The surface this nanobody covers is a patchwork of strands and loops, with a hydrophobic stretch bordered by charged side chains. It belongs to a lipoyl-binding domain-containing protein from Pseudomonadota. All structures and outcomes here are computed, with binding judged from modelled complexes and never measured at the bench.

Target sequence: MIYKLLVPGPIDDVEQVRVLEWHGEEGHAFAQGELVVELETHKALVEVRAGQAGILRSVISREGDWVDIGSPLGLLSDKADEPVPESLEELAEMALSFEVS

Starting nanobody: QVQLVESGGGLVQAGGSLRLSCAASGFTYPIKKLWWYRQAPGKEREWVAAIFLDEGLIWYADSVKGRFTISRDNAKNTVYLQMNSLKPEDTAVYYCNVEVQTPGGKKEDYWGQGTQVTVSA

Structure prediction before any mutation:
């Protein structure tokens, strides 16, 4: 199955975040609970962890990008070689947890 | 002499439309991914939309989804950004950025000079 990882929210008084660091490159297998990507606001760090296991297939929002809450960060999959469907609007959301510090 | 040239910017009233072009020339290796960014005065440059050219996958920032559309003309090596229902908050310099993958697996990216879009109330 292919999943879209979205910028988590709501975050108080935040409309956009900057992608600070991806903790793996395309092809990396993340375990449940593993840190996937760090984001930042003007005053806080946001740590995004996998809520389910997944393989990073594509980085959509790159390190240094400012992106809206709810915008796509990347695609993950259950299997390394799964075909990506033509319609992204129908993709399930990647389960995640996040912490604002 | 690699070049990316944005064009199609201008002044338009709110509710209007513009079509931006990003024309690529001089690239030795195929362009794989293309992003549109924008930067408003006094703000950080932000991601607007992306296309992965081999897969044909397209993404939009939430703030432009439903209003902006990416398309491409492979024969002209050009990607377009159709901007409809423009709002004053869309006022910015719009940039295209492309990623190529060179032999040996190294990724390089290139930026255009930008095109100004101004949306008046």
């Amino acid at each position: 199955m292919i999943y879209k990882l979205l910028v988590p929210g709501p975050i108080d008084d935040v409309e956009q975040v900057r992608v600070l660091e991806w903790h793996g490159e395309e092809g990396h297998a993340f375990a449940q609970g593993e840190l996937v990507v760090e984001l930042e606001t003007h005053k806080a760090l946001v740590e995004v962890r996998a809520g389910q296991a997944g393989i990073l297939r594509s980085v959509i929002s790159r390190e240094g990008d400012w992106v809206d809450i709810g915008s796509p960060l990347g695609l993950l999959s259950d299997k390394a070689d799964e075909p990506v469907p033509e319609s992204l609007e129908e993709l399930a959301e990647m389960a995640l947890s996040f912490e604002v510090s | 002499q690699v070049q990316l040239v944005e064009s199609g910017g201008g002044l338009v009233q709110a509710g209007g439309s513009l079509r931006l072009s990003c024309a690529a020339s001089g690239f030795t290796y195929p362009i794989k991914k293309l992003w549109w960014y924008r930067q408003a005065p006094g703000k950080e440059r932000e991601w607007v939309a992306a296309i992965f050219l081999d897969e044909g996958l397209i993404w939009y920032a939430d703030s432009v989804k439903g209003r902006f559309t990416i398309s491409r003309d492979n024969a002209k090596n050009t990607v377009y950004l159709q901007m409809n229902s423009l709002k004053p908050e869309d006022t910015a310099v719009y940039y295209c950025n492309v990623e190529v993958q060179t032999p040996g697996g190294k990724k390089e990216d290139y930026w255009g000079q930008g095109t100004q879009v101004t949306v008046s109330a």

Numbering runs sequentially along each chain, not by an antibody scheme. At the start, the binder's W47, F52, L57 and W59 cover the hydrophobic stretch, which includes target I60, P72, L75, V84 and L88. Binder K33 and K107 form salt bridges with target E26, while binder W35, Y37 and N97 gather around target R62. Every swap is in the binder, and each design is made from the baseline, the best design so far.

With K to R at position 33, F to Y at 52 and K to T at 107, the binder likely ranks below the baseline. The model cannot place it reliably, so its new contacts are unknown. Arginine keeps the charge facing target E26, but threonine in CDR3 gives it up. Tyrosine adds a hydroxyl to the CDR2 ring lying against target S58 and I60, and either of these last changes could be costly.

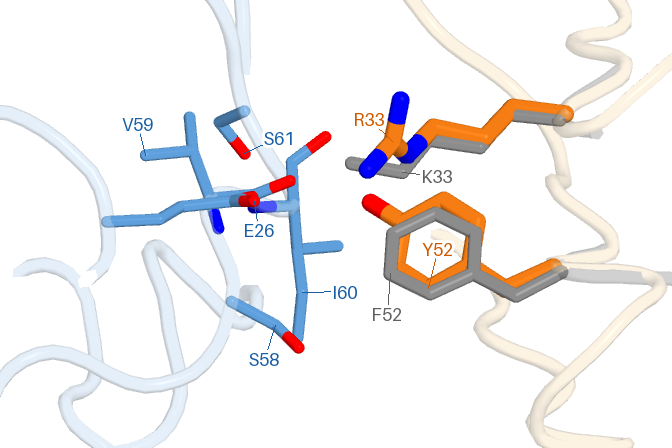
F to Y at 52 and K to R at 33, overlaid on the baseline's pose near target E26, S58 and I60, with old side chains gray, new ones orange and target residues blue. Only one of the repeated predictions is pictured each time, with dashes for its possible hydrogen bonds; the description keeps to bonds found in a majority of the models.

Relative to the baseline, F to N at position 52 and P to S at 103 make the predicted interaction weaker. No dependable complex emerges. P103, in CDR3, has no lasting hold on the target, so suspicion falls on position 52, where a small polar amide would cover target I60 poorly.

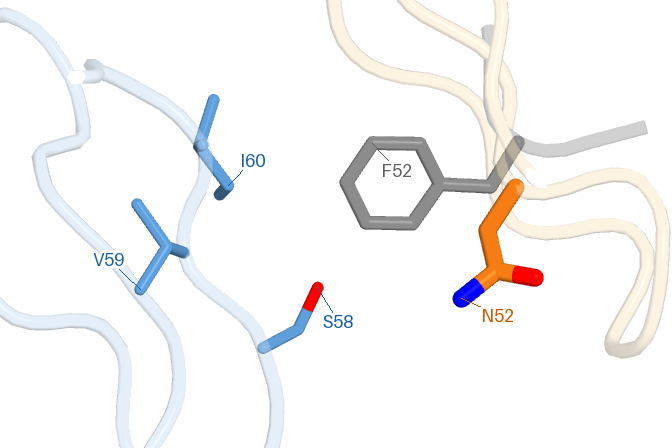
F to N at 52, beside target S58, V59 and I60.

Given K to R at position 33, I to V at 58 and N to R at 97, affinity will probably decrease. The binder's placement is uncertain. Its I58 only grazes target L88, but N97 in CDR3 hydrogen-bonds to target R62, and an arginine there could set one positive charge against another.

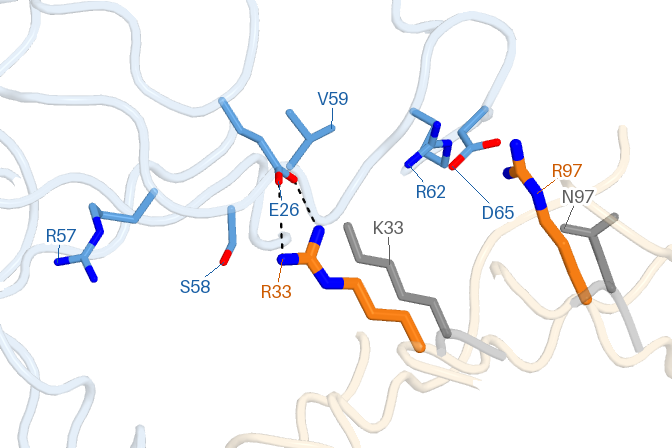
N to R at 97 and K to R at 33, with target E26, R62 and D65.

The predicted outcome of W to V at position 35 and N to W at 97 is a loss of binding. In the baseline, W35 of CDR1 hydrogen-bonds to the backbone of target I60 and rests against target R62. Valine has neither the hydrogen-bond donor nor the broad ring, and tryptophan at 97 may crowd R62. Without a trustworthy pose, these remain inferences.

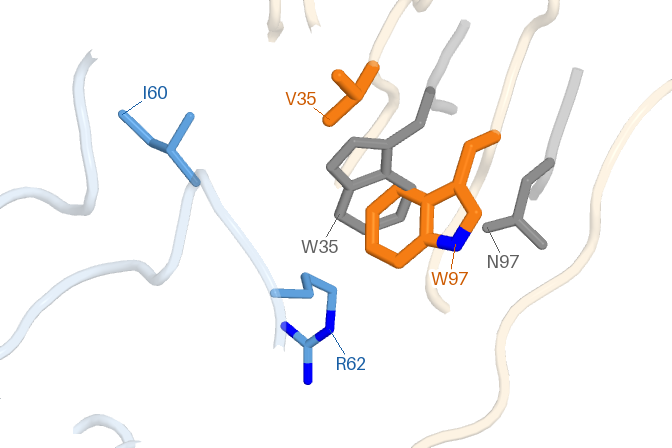
W to V at 35 and N to W at 97, around target I60 and R62.

Next come L to W at position 57, N to T at 97 and D to K at 109, and this variant is expected to bind more weakly than the baseline. It has no settled pose. Tryptophan may be too bulky where L57 meets target V84 and L88. Threonine shortens the side chain bonding to target R62, and lysine puts a like charge where binder D109 brushes that arginine.

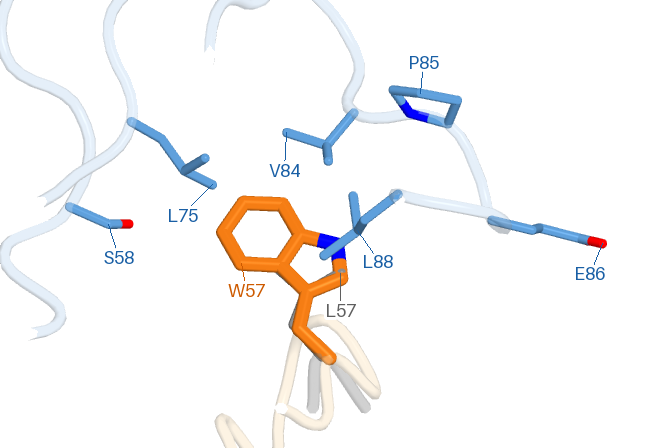
L to W at 57, among target L75, V84 and L88.

With K to Q at position 33 and K to W at 107, the binder likely falls below the baseline. The model is unsure where it sits. Both lysines pair with target E26, and neither replacement is charged, so losing that attraction is a reasonable explanation.

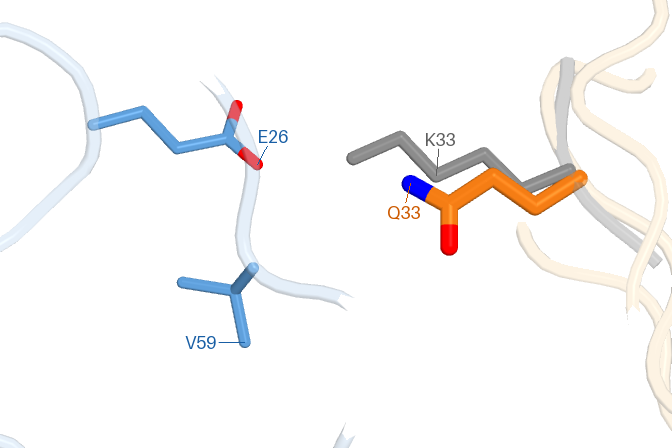
K to Q at 33, overlaid on the baseline's pose near target E26 and V59.

Against the baseline, L to I at position 57 and P to S at 103 make the predicted interaction much stronger. This design becomes the baseline, although its contacts do not explain the gain. Leucine touches target V84 and L88, isoleucine here only V84, and position 103 stays clear of the target. Binder E46, W47 and D62 even lose contacts with target W66, V67 and S71, respectively. Isoleucine branches closer to the backbone and might steady CDR2, but the serine could also contribute.

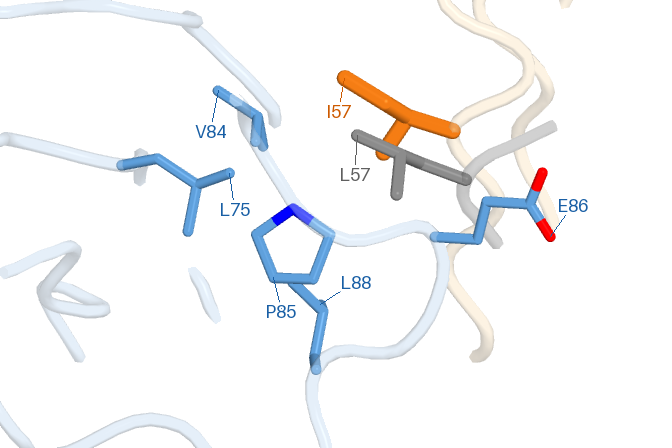
L to I at 57, with target L75, V84 and L88.

After K to L at position 33 and I to F at 58, affinity will probably drop sharply. No convincing arrangement is found. Leucine cannot form the salt bridge from CDR1 to target E26, and phenylalanine adds a large ring at a position that only skims target L88.

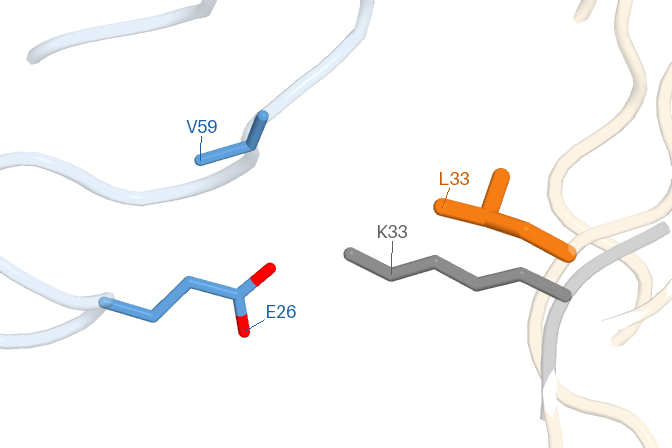
K to L at 33, facing target E26 and V59.

The computed result of F to V at position 52 and I to P at 58 is a loss of binding. Phenylalanine lies firmly against target S58 and I60, whereas valine hardly reaches them, suggesting that the ring's size matters. Proline keeps a faint contact with target L88 but may strain the backbone. The design slips even though binder W47 gains contact with target D65 and V67, and binder D62 recovers its backbone hydrogen bond to target S71.

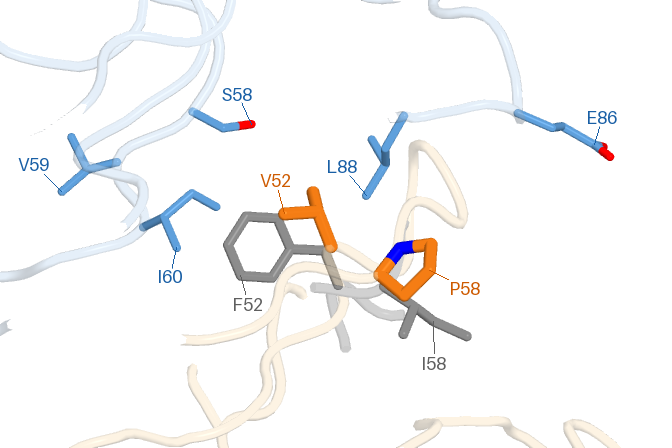
F to V at 52 and I to P at 58, near target S58, I60 and L88.

The variant with F to N at position 52 and G to A at 56 is predicted to bind far more weakly than the baseline. Its position on the target is unresolved. Asparagine again removes the ring from target I60. Binder G56 makes no regular contact, so any effect of alanine might come through the shape of CDR2.

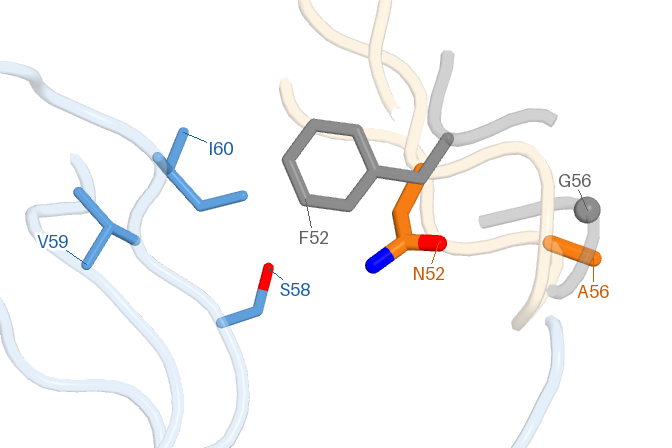
F to N at 52 and G to A at 56, alongside target S58, V59 and I60.

With G to A at position 56 and I to L at 58, the binder likely ranks far below the baseline. Alanine now brushes target E86, and leucine brushes E86 as well as the L88 that isoleucine grazed. Such faint contacts do not account for the drop. One possibility is that the loop needs a backbone turn that alanine adopts poorly.

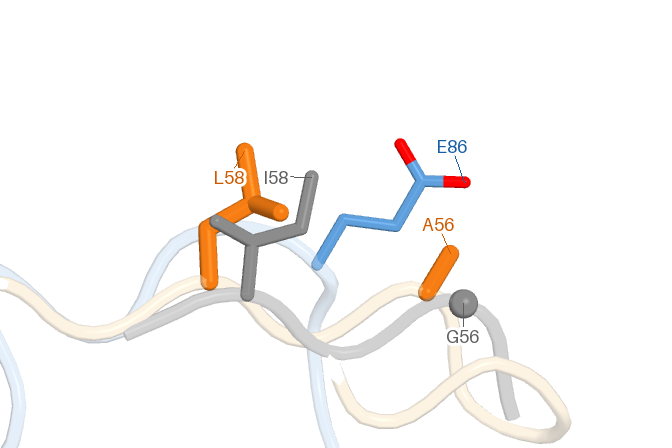
I to L at 58 and G to A at 56, near target E86.

Compared with the baseline, G to N at position 56 and K to R at 107 make the modelled interaction stronger, and both are carried forward. Asparagine, like glycine, stays off the target, and arginine keeps the salt bridge to target E26. Arginine's flat, forked tip may hold that carboxylate better. Asparagine also tolerates glycine-like backbone angles better than alanine does, which could explain their different showing at 56. Neither swap can be credited alone.

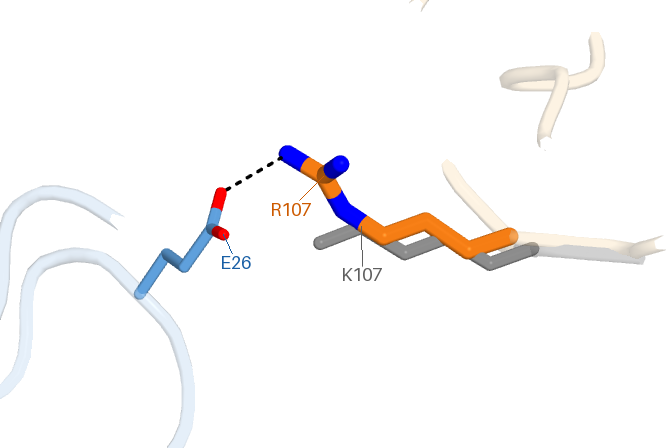
K to R at 107, opposite target E26.

Following E to L at position 55 and I to L at 57, affinity will probably fall steeply. Binder E55 lightly touches target R57, S58 and V84, and leucine loses those contacts along with a negative charge near the arginine. At binder position 57, both isomers now reach target V84 and L88. Binder W47 also loses a hydrogen bond that the baseline makes to target S61, hinting at a shift in seating.

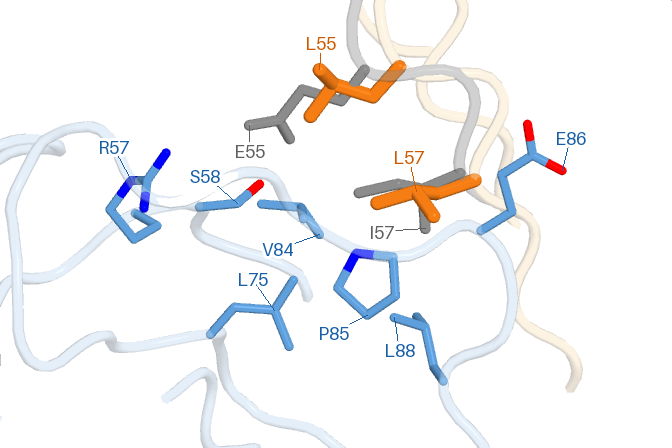
I to L at 57 and E to L at 55, with target R57, S58, V84 and L88.

The expected outcome of F to N at position 52, E to L at 55 and I to L at 57 is a large loss of binding. This is the previous design with the ring over target I60 removed as well. That design still docks in a defined way and this one does not, suggesting that F52 helps seat the binder.

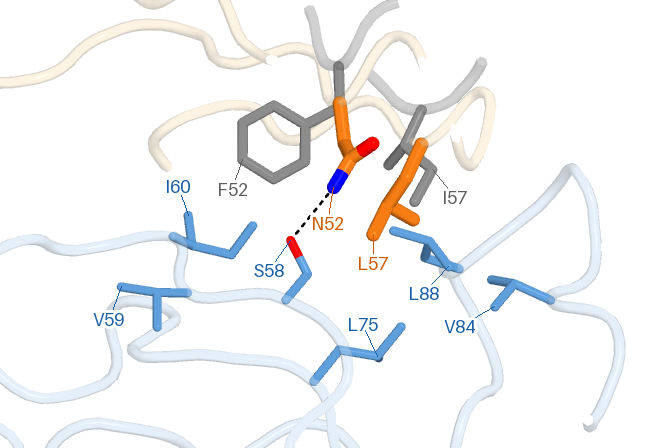
I to L at 57 and F to N at 52, near target I60, V84 and L88.

Set beside the baseline, a variant with F to N at position 52, I to L at 57 and V to I at 100 is predicted to bind much more weakly. Its docking is uncertain too. V100 in CDR3 has no stable target contact, so the likelier causes are the CDR2 swaps, which alter the side chains covering target I60, V84 and L88.

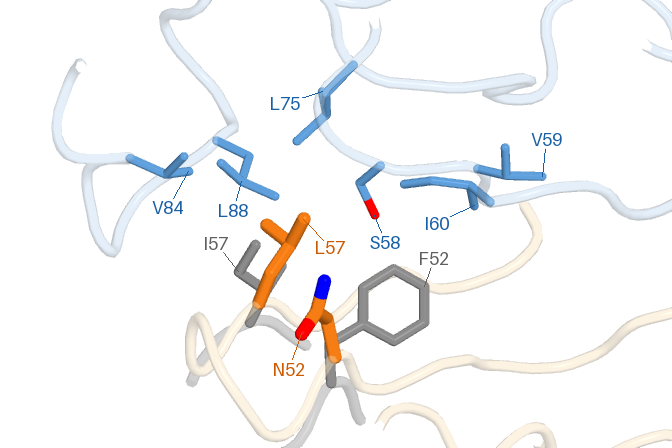
I to L at 57 and F to N at 52, with target S58, I60, V84 and L88.

With I to L at position 57 and R to I at 107, the binder likely lands far below the baseline. Leucine still meets target V84 and L88, and binder W47 picks up contact with target D65. Isoleucine at 107, however, loses the salt bridge to target E26 and finds no other partner. That is the clearest loss, though the leucine may share the blame.

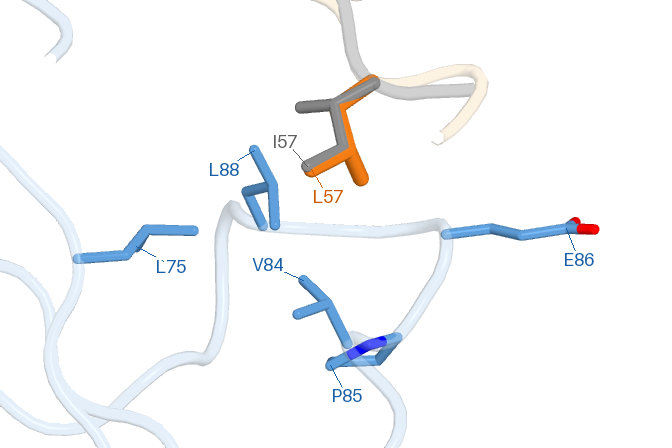
I to L at 57, beside target L75, V84 and L88.

Relative to the baseline, F to N at position 52, I to L at 57 and K to R at 106 make the predicted interaction much weaker. No reliable pose results. Binder K106 does not engage the target, and arginine preserves its charge, which again points toward the CDR2 swaps over the hydrophobic stretch.

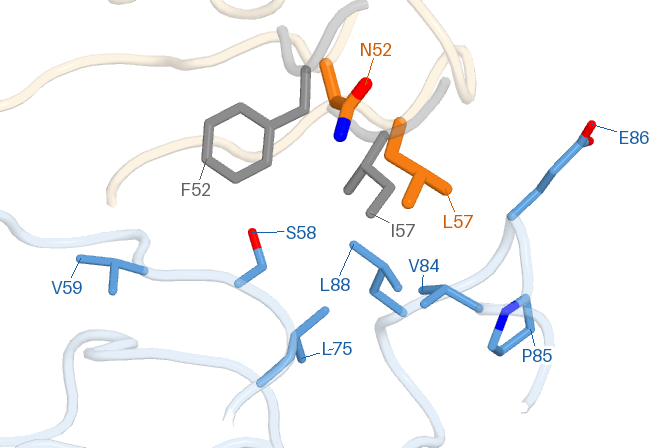
I to L at 57 and F to N at 52, overlaid on the baseline's pose near target S58, V84 and L88.

Given K to R at position 33, E to D at 55 and I to L at 58, affinity will probably increase. This design becomes the baseline. Arginine keeps the salt bridge to target E26 but drops the hydrogen bond that the baseline's lysine makes to target S58. The shorter aspartate withdraws from the target, and leucine still only skims target L88. Binder W35 gains packing against target I60, which may help. The swaps at 33 and 58 both appeared in losing designs, so their effect may depend on what accompanies them.

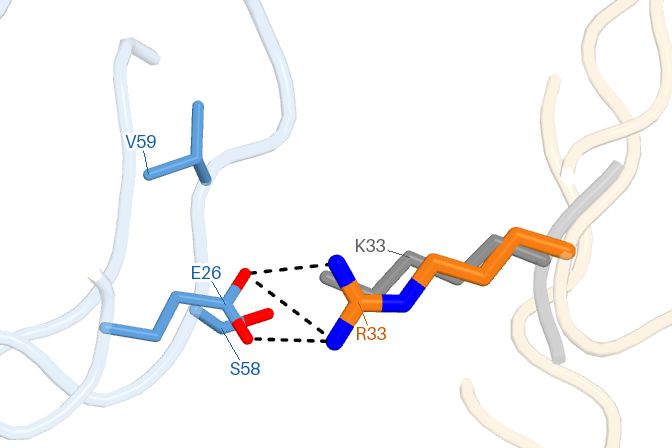
K to R at 33, with target E26, S58 and V59.

The predicted outcome of I to L at position 57 and L to I at 58 is a large loss of binding. Locally little changes, with 57 still against target V84 and L88 and 58 just reaching L88. Farther off, binder W35 loses its packing against target I60, and W47 its hydrogen bond to target S61, while binder E46 and W47 gain contacts around target D65 and W66. Exchanging these isomers seems to reseat the binder less favorably.

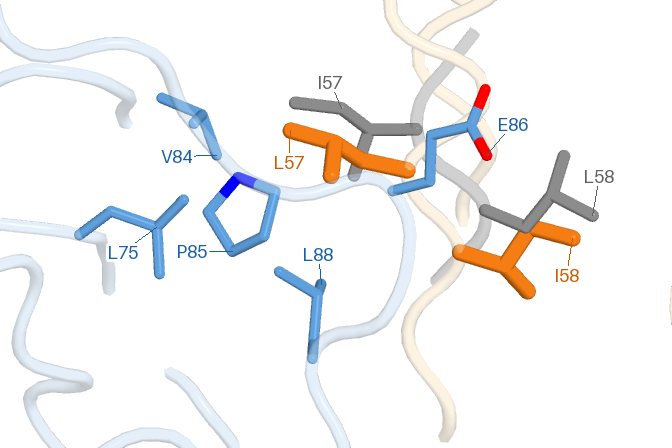
I to L at 57 and L to I at 58, near target V84, E86 and L88.

The best design overall is therefore the last baseline, with R33, D55, N56, I57, L58, S103 and R107. Its interface is modelled with confidence, and it is predicted to bind far better than the starting nanobody.

Its sequence: QVQLVESGGGLVQAGGSLRLSCAASGFTYPIKRLWWYRQAPGKEREWVAAIFLDDNILWYADSVKGRFTISRDNAKNTVYLQMNSLKPEDTAVYYCNVEVQTSGGKREDYWGQGTQVTVSA

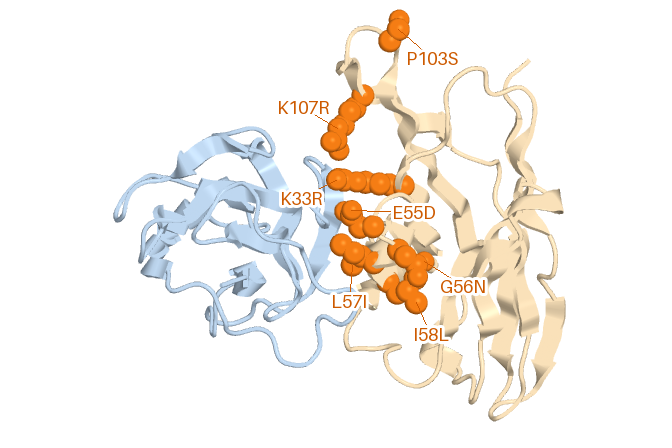
The whole final complex, with the target pale blue, the binder pale orange and side chains that differ from the start as orange spheres.

On this target, the predictions favor aromatic cover for the hydrophobic stretch. Binder W35, W47, F52 and W59 converge on target I60, with W47 also reaching P72, and W59 reaching P72, L75 and L88. Beside them, isoleucine is favored at binder position 57, against target V84 and L88. Every return to leucine loses heavily, though always alongside other swaps.

Around that core, the predictions favor complementary polar groups. Target E26 calls for positive side chains at binder positions 33 and 107, both arginine in the best design. Target R62 is met by hydrogen bonds from binder Y37 and N97 and a salt bridge from E99. Framework residues Y37, E44, E46 and W47 hydrogen-bond to target D65, W66, Q16 and S61, respectively.

The predictions argue against neutral residues facing target E26, added positive charge near target R62, and replacing binder W35, F52 or N97. In CDR2, they favor an acidic residue over leucine at 55 and asparagine or glycine over alanine at 56. Since every design combines swaps, these preferences are best read as recurring patterns, with each residue's separate contribution still uncertain.